# Reading the interface between a minibinder and a DUF600 protein

The starting design is a helical minibinder of 66 residues that sits against a DUF600 domain-containing protein from Bacillota. All structures and binding changes described here are computed, not measured in the laboratory.

Target sequence: MEKVFEDEVMDLQTALISLCLEVTEEKVNKVYVYCSNEKKSKMFDAFFDVNGEVKTLYQLGVPNELAFQFLKLGTEDLEKVDAICIKHNMPIPTEMKLYYDVTSGKYDAEYKYEEVCSAKTGKNAGEVFSEWISQIKDKA

Starting design: QTEAEKFAESVFKRISEDSLATQINLLIRFRQFLLEKGDYETAEIVSKRIEELKKELAELGEEFPF

This is the structural model for those sequences.
Amino acid sequence: MEKVFEDEVMDLQTALISLCLEVTEEKVNKVYVYCSNEKKSKMFDAFFDVNGEVKTLYQLGVPNELAFQFLKLGTEDLEKVDAICIKHNMPIPTEMKLYYDVTSGKYDAEYKYEEVCSAKTGKNAGEVFSEWISQIKDKA
Amino acid sequence: QTEAEKFAESVFKRISEDSLATQINLLIRFRQFLLEKGDYETAEIVSKRIEELKKELAELGEEFPF
Repeated sequence: MEKVFEDEVMDLQTALISLCLEVTEEKVNKVYVYCSNEKKSKMFDAFFDVNGEVKTLYQLGVPNELAFQFLKLGTEDLEKVDAICIKHNMPIPTEMKLYYDVTSGKYDAEYKYEEVCSAKTGKNAGEVFSEWISQIKDKA
Repeated sequence: QTEAEKFAESVFKRISEDSLATQINLLIRFRQFLLEKGDYETAEIVSKRIEELKKELAELGEEFPF
């Protein structure tokens, strides 16, 4: 009857990927979703691959309203993660990185539970996101 | 009132029920998008709102995390 933890988490992650597919009109080959969830602060954003080239929402020609709505709706979905984890007595991740290959359908998720964005680490979520974009660009 | 001001005002209203930290994060991400496309007028309005929200957060004894 009740959904298991893995199913609820997958529903959340599927919703985030669906937002990405909608805002890009599925005109991308790969989707990269970044979620930061530290110190009751949540940050959601994404970047993409088109034919081996990394693209941001701006580079894909997304108009202002759709870009804002994308960020807002994804952040609202991400806000559900704490409740899902608490309901199932599971640790709350500080970071989620989602990888979706549109062509193959392959999906991966990476989680961190330690501090990523703090005074101790010297990084904010925007910096971590930009570093990840650069890392993906370097490997492409 | 300019079109950029009307648009930004609608944005601020739509996030007003979110926590201050969430509003700041959302606006920082949206501001980055605006800067990338060169919409500096809207980005400046958003920047002013971010600073207002940071002041509100500080007045509650909280700081926006890194």

The binder's second helix supplies most of the contact. Its Leu26, Phe30 and Phe33 lie along a target surface that includes Tyr58, Ala67, Phe68 and Leu71, while its Arg29 reaches Asp45 on a target strand. From the first helix, binder Val11, Arg14 and Ile15 gather around target Phe68. The binder's tail rests near a target loop.

Each variant is made from the best design so far, called the baseline, and compared with it.

## 1. F64Y

Binder Phe64, in the tail, only grazes target Ser41. The F64Y variant's affinity for the target is estimated to be close to that of the baseline. Tyr64 makes no lasting contact, so its added hydroxyl probably has little to offer.

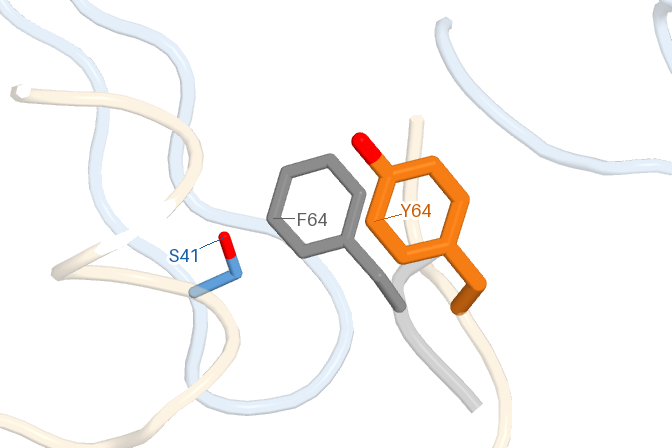
F64Y beside target Ser41, with the old side chain in gray, the new one in orange and the target in blue. These views use one predicted model apiece and draw its polar contacts as dashes; some don't hold up in repeat predictions, and the text doesn't count them.

## 2. N25D

Binder Asn25, in the second helix, hydrogen-bonds to target Ser41 and the backbone of Lys42. With N25D introduced, the predicted affinity holds steady. Aspartate has nearly the same shape and keeps these bonds, which likely explains the tolerance.

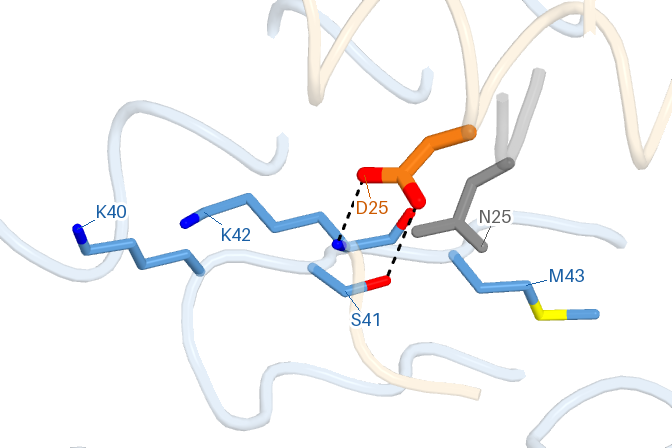
N25D with target Lys40, Ser41, Lys42 and Met43.

## 3. E36R

Binder Glu36, late in the second helix, leans on target Tyr58. In this binder, E36R does not appreciably alter modelled binding. Arginine leans on the same ring, suggesting that the sign of the charge matters little here.

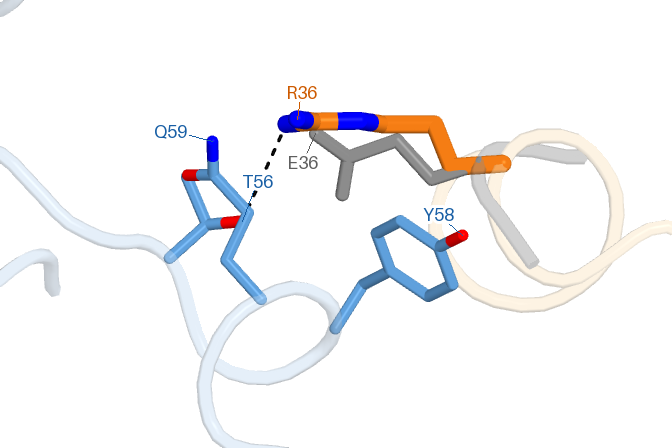
E36R with target Thr56, Tyr58 and Gln59.

## 4. K37I

The next binder residue, Lys37, lies against target Tyr58 and hydrogen-bonds to Asn64. With K37I on the binder, computed affinity decreases relative to the baseline. Isoleucine still touches Tyr58 but not Asn64, and binder Asp39 also loses its hydrogen bond to Asn64. A branched hydrocarbon apparently cannot sustain this polar network.

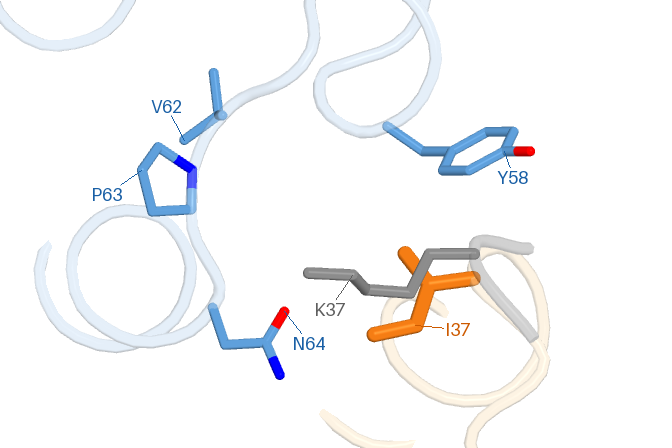
K37I with target Tyr58, Val62, Pro63 and Asn64.

## 5. F30D

Binder Phe30, midway along the second helix, contacts target Asn64, Ala67, Phe68 and Leu71. With F30D installed, the design is expected to be an inferior binder. Aspartate touches only Phe68, and the binder rearranges around that ring: Phe7, Phe33 and Leu34 gain contact as Arg14 and Ile15 lose it. The likely cost is stripping water from a carboxylate in largely nonpolar surroundings.

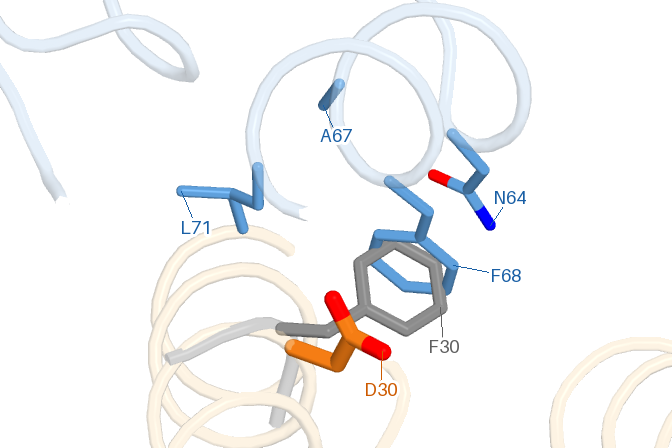
F30D with target Asn64, Ala67, Phe68 and Leu71.

## 6. F33L

One turn along, binder Phe33 nestles among target Leu57, Tyr58, Pro63, Asn64 and Ala67. The F33L variant's predicted binding underperforms the baseline. Leucine reaches only Leu57 and Ala67, so this site seems to need the breadth of a ring as well as hydrophobicity.

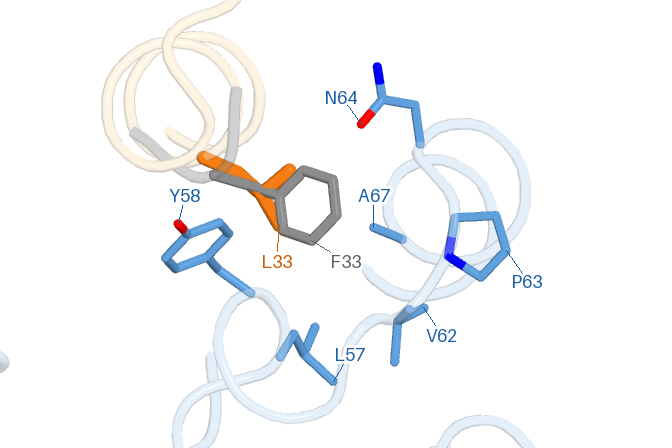
F33L with target Leu57, Tyr58, Pro63, Asn64 and Ala67.

## 7. A21E

Binder Ala21, early in the second helix, just brushes target Lys40. The A21E variant's affinity is estimated to be near that of the baseline. Glutamate rests against Lys40 without forming a salt bridge, and the extra contact appears to be worth little.

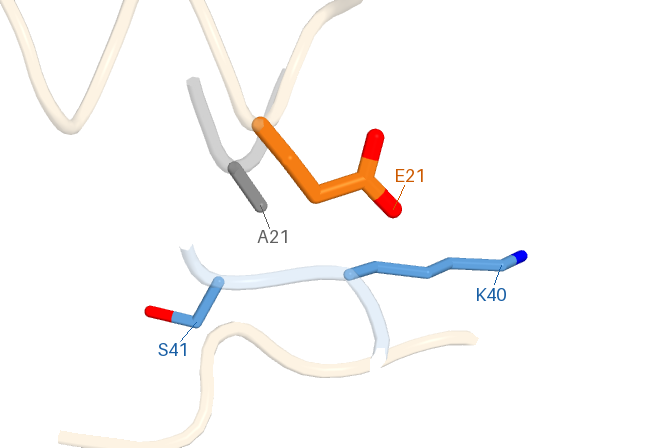
A21E with target Lys40 and Ser41.

## 8. F66L

Phe66, the binder's terminal residue, lies on target Ser118, Ala119 and Asn124. With F66L introduced, computed affinity stays level. Leucine only skims target Lys123 and Asn124, which suggests that the ring's packing contributes little.

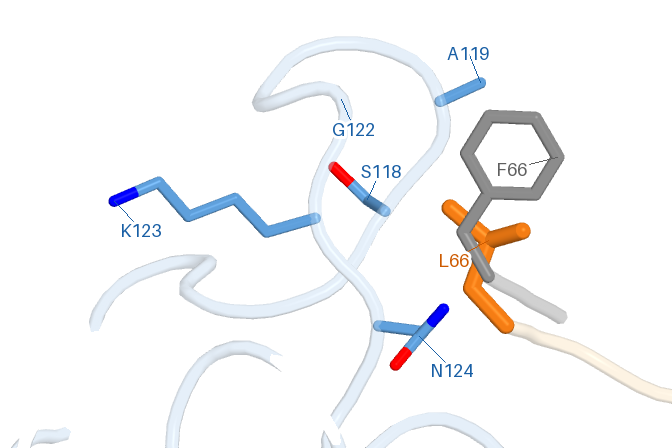
F66L with target Ser118, Ala119, Lys123 and Asn124.

## 9. R14H

Binder Arg14, in the first helix, forms a salt bridge with target Glu65 and lies against Phe68. In this binder, R14H reduces predicted binding. Histidine touches target Phe68 and Lys72, but it is shorter and mostly uncharged. The lost salt bridge is the probable cause.

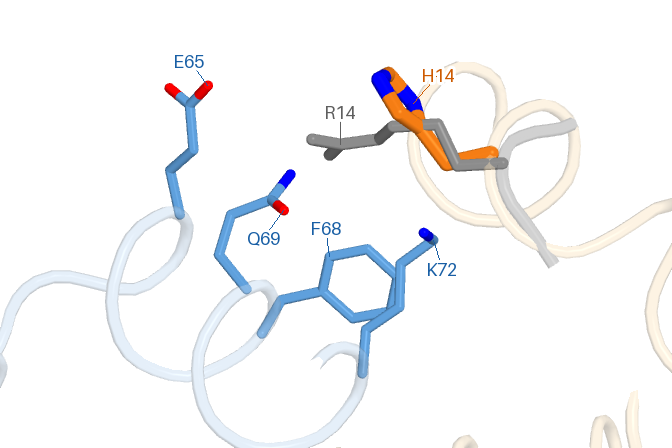
R14H with target Glu65, Phe68, Gln69 and Lys72.

## 10. R29K

Binder Arg29 extends from the second helix past target Met43 and Leu71 to pair with Asp45. With R29K on the binder, modelled affinity falls below the baseline. Lysine keeps both the packing and the salt bridge, so the contacts do not explain the drop. Arginine's flat guanidinium group may simply fit better.

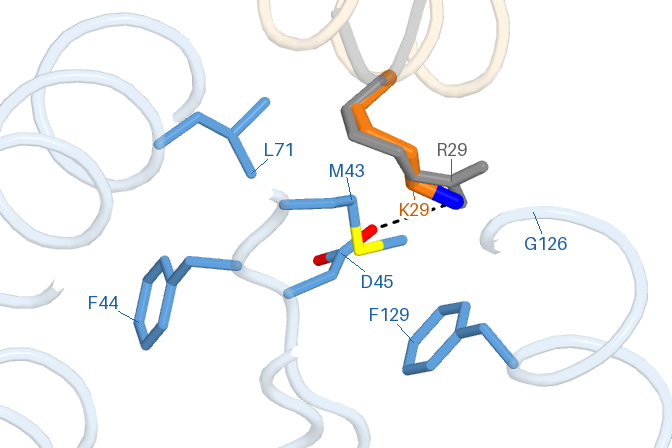
R29K with target Met43, Asp45, Leu71 and Phe129.

## 11. E44D

Binder Glu44, in the third helix, has no persistent contact with the target. With E44D installed, the design is expected to be an equivalent binder. Aspartate also stays clear of the target, so shortening the side chain presumably leaves the interface undisturbed.

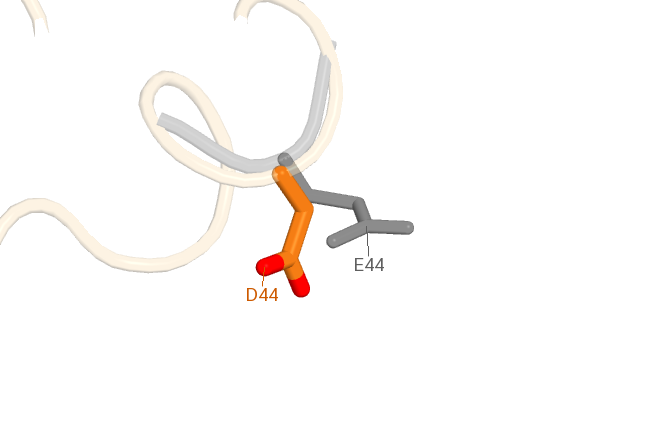
E44D, with no target residue near enough to be drawn.

## 12. P65G

Binder Pro65, in the tail, rests on target Ser41. The P65G variant's predicted binding parallels the baseline. Glycine gives up that contact and merely grazes target Asn124. Neither proline's packing nor its rigidity seems essential.

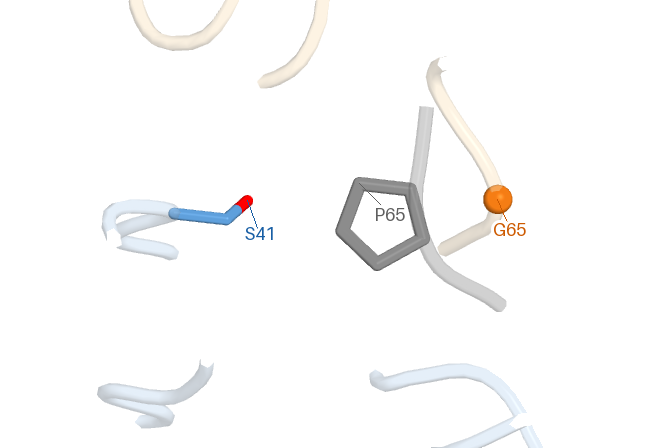
P65G with target Ser41.

## 13. F30L

The baseline is still the starting design, with binder Phe30 against target Asn64, Ala67, Phe68 and Leu71. The F30L variant's affinity is estimated to be higher than that of the baseline, and the mutation is carried forward.

Leucine packs against target Phe68, which binder Phe7 now also reaches. That Phe7 contact appears with F30D too, so it cannot be the whole explanation. Plausibly, leucine keeps the site nonpolar, unlike aspartate, while fitting beside Phe68 more comfortably than a bulky ring does.

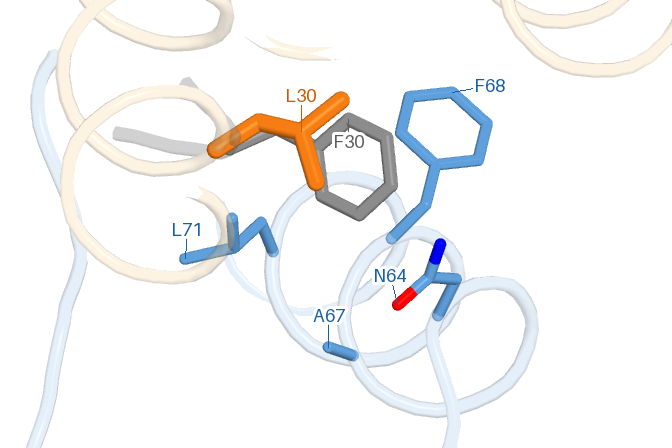
F30L with target Asn64, Ala67, Phe68 and Leu71.

## 14. R14Y

In the new baseline, binder Arg14 still pairs with target Glu65 and touches Phe68. With R14Y introduced, predicted affinity falls. Like histidine, tyrosine contacts target Phe68 and Lys72 but forms no salt bridge. Together, these variants suggest that ring packing cannot replace the charge pair.

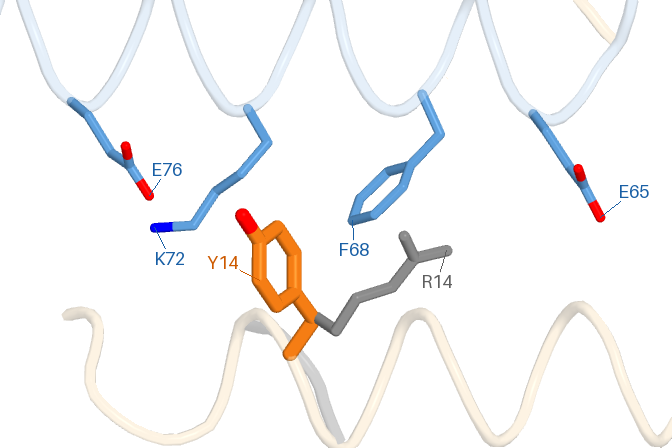
R14Y with target Glu65, Phe68, Lys72 and Glu76.

## 15. D18F

Binder Asp18, in the loop between the first two helices, forms a salt bridge with target Lys72 but sits near the like charge of Glu79. In this binder, D18F boosts predicted binding, and it joins F30L in the baseline.

Phenylalanine spreads across target Lys72, Thr75, Glu76 and Glu79. Binder Arg14 also gains contact with target Lys72, and binder Leu26 exchanges target Thr75 for Phe68. Relieving the repulsion and covering the carbon portions of these polar side chains probably outweigh the lost salt bridge.

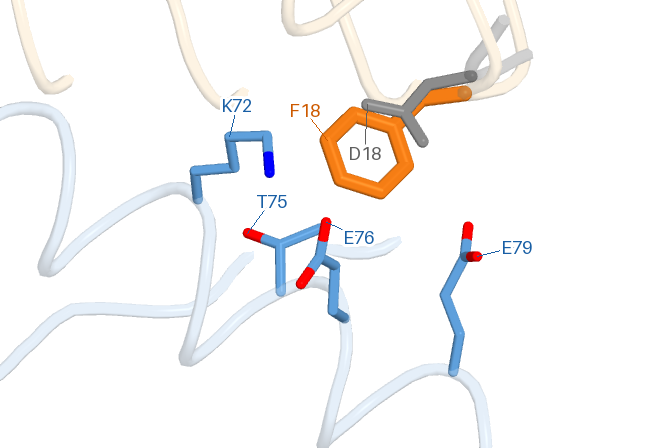
D18F with target Lys72, Thr75, Glu76 and Glu79.

## 16. K37R

Binder Lys37 still touches target Tyr58 and hydrogen-bonds to Asn64. With K37R on the binder, computed affinity matches the baseline. Arginine keeps these contacts and adds a hydrogen bond to the backbone of target Val62, without evident benefit. Set beside K37I, this suggests that the position needs a long hydrogen-bond donor.

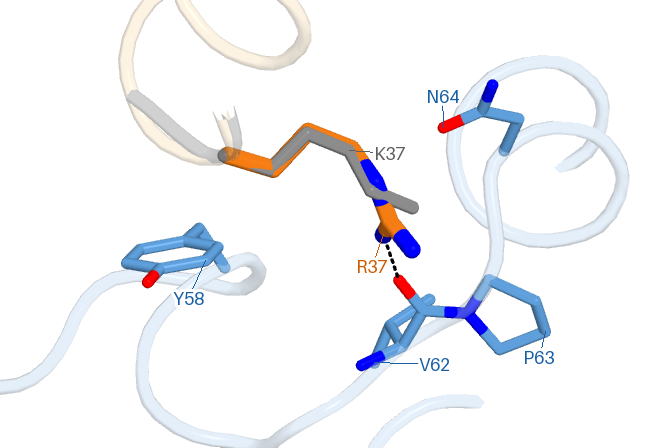
K37R with target Tyr58, Val62, Pro63 and Asn64.

## 17. F66M

In the current baseline, binder Phe66 hydrogen-bonds through its backbone to target Asn124. With F66M installed, the design is expected to bind about equally well. Methionine makes only glancing contact with target Gly122, Asn124 and Glu127, while binder Phe64 shifts from target Ser41 to Asn124. The tail seems able to rearrange at little cost.

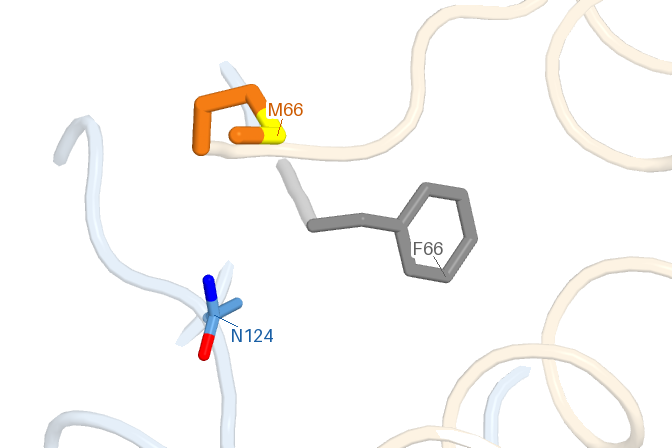
F66M with target Asn124.

## 18. E36L

Binder Glu36 now hydrogen-bonds to target Thr56 as well as leaning on Tyr58. The E36L variant's modelled binding is on a par with the baseline. Leucine keeps only the Tyr58 contact, so the hydrogen bond appears dispensable.

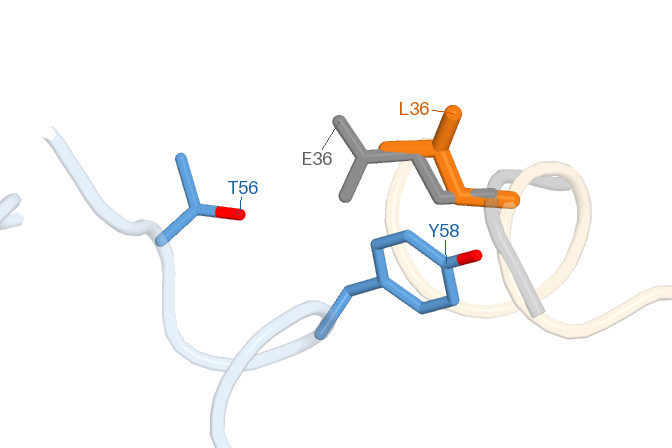
E36L with target Thr56 and Tyr58.

## 19. N25Y

Binder Asn25 hydrogen-bonds to target Ser41 and the Lys42 backbone, and also touches Met43. The N25Y variant's affinity is estimated to be close to that of the baseline. Tyrosine lies against target Ser41, Met43 and Ala125 and bonds to the Ala125 backbone, while binder Thr22 loses its bond to the backbone of target Lys40. Gains and losses may roughly cancel.

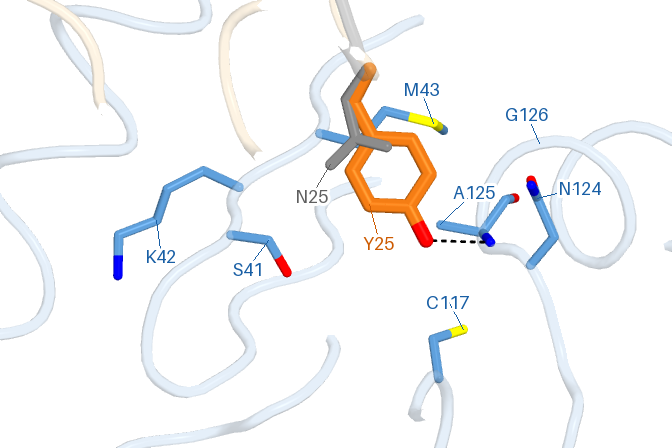
N25Y with target Ser41, Lys42, Met43 and Ala125.

## The resulting design and what the target wants

The best design is D18F/F30L, which is predicted to bind far better than the starting design, with a confidently modelled interface.

Final sequence: QTEAEKFAESVFKRISEFSLATQINLLIRLRQFLLEKGDYETAEIVSKRIEELKKELAELGEEFPF

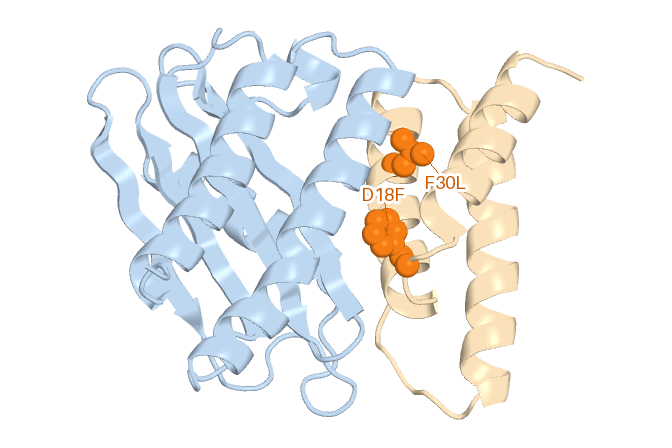
The whole final complex, with the target in pale blue, the binder in pale orange and the D18F/F30L side chains as orange spheres.

The predictions favor nonpolar side chains sized to their sites along the target's helical surface. On the binder, that means leucine at position 30 beside target Phe68, phenylalanine at 33 against target Leu57, Tyr58 and Ala67, and phenylalanine at 18 over the stretch from target Lys72 to Glu79.

Around this packing, they favor specific polar partners: binder Arg14 for target Glu65, binder Arg29 for target Asp45, and lysine or arginine at binder position 37 for target Asn64.

The predictions argue against aspartate at binder positions 18 and 30, leucine at 33, histidine or tyrosine at 14, isoleucine at 37, and even the conservative lysine at 29. Binder positions 21, 25, 36, 44 and 64 to 66 tolerate the mutations tried, with no clear predicted gain.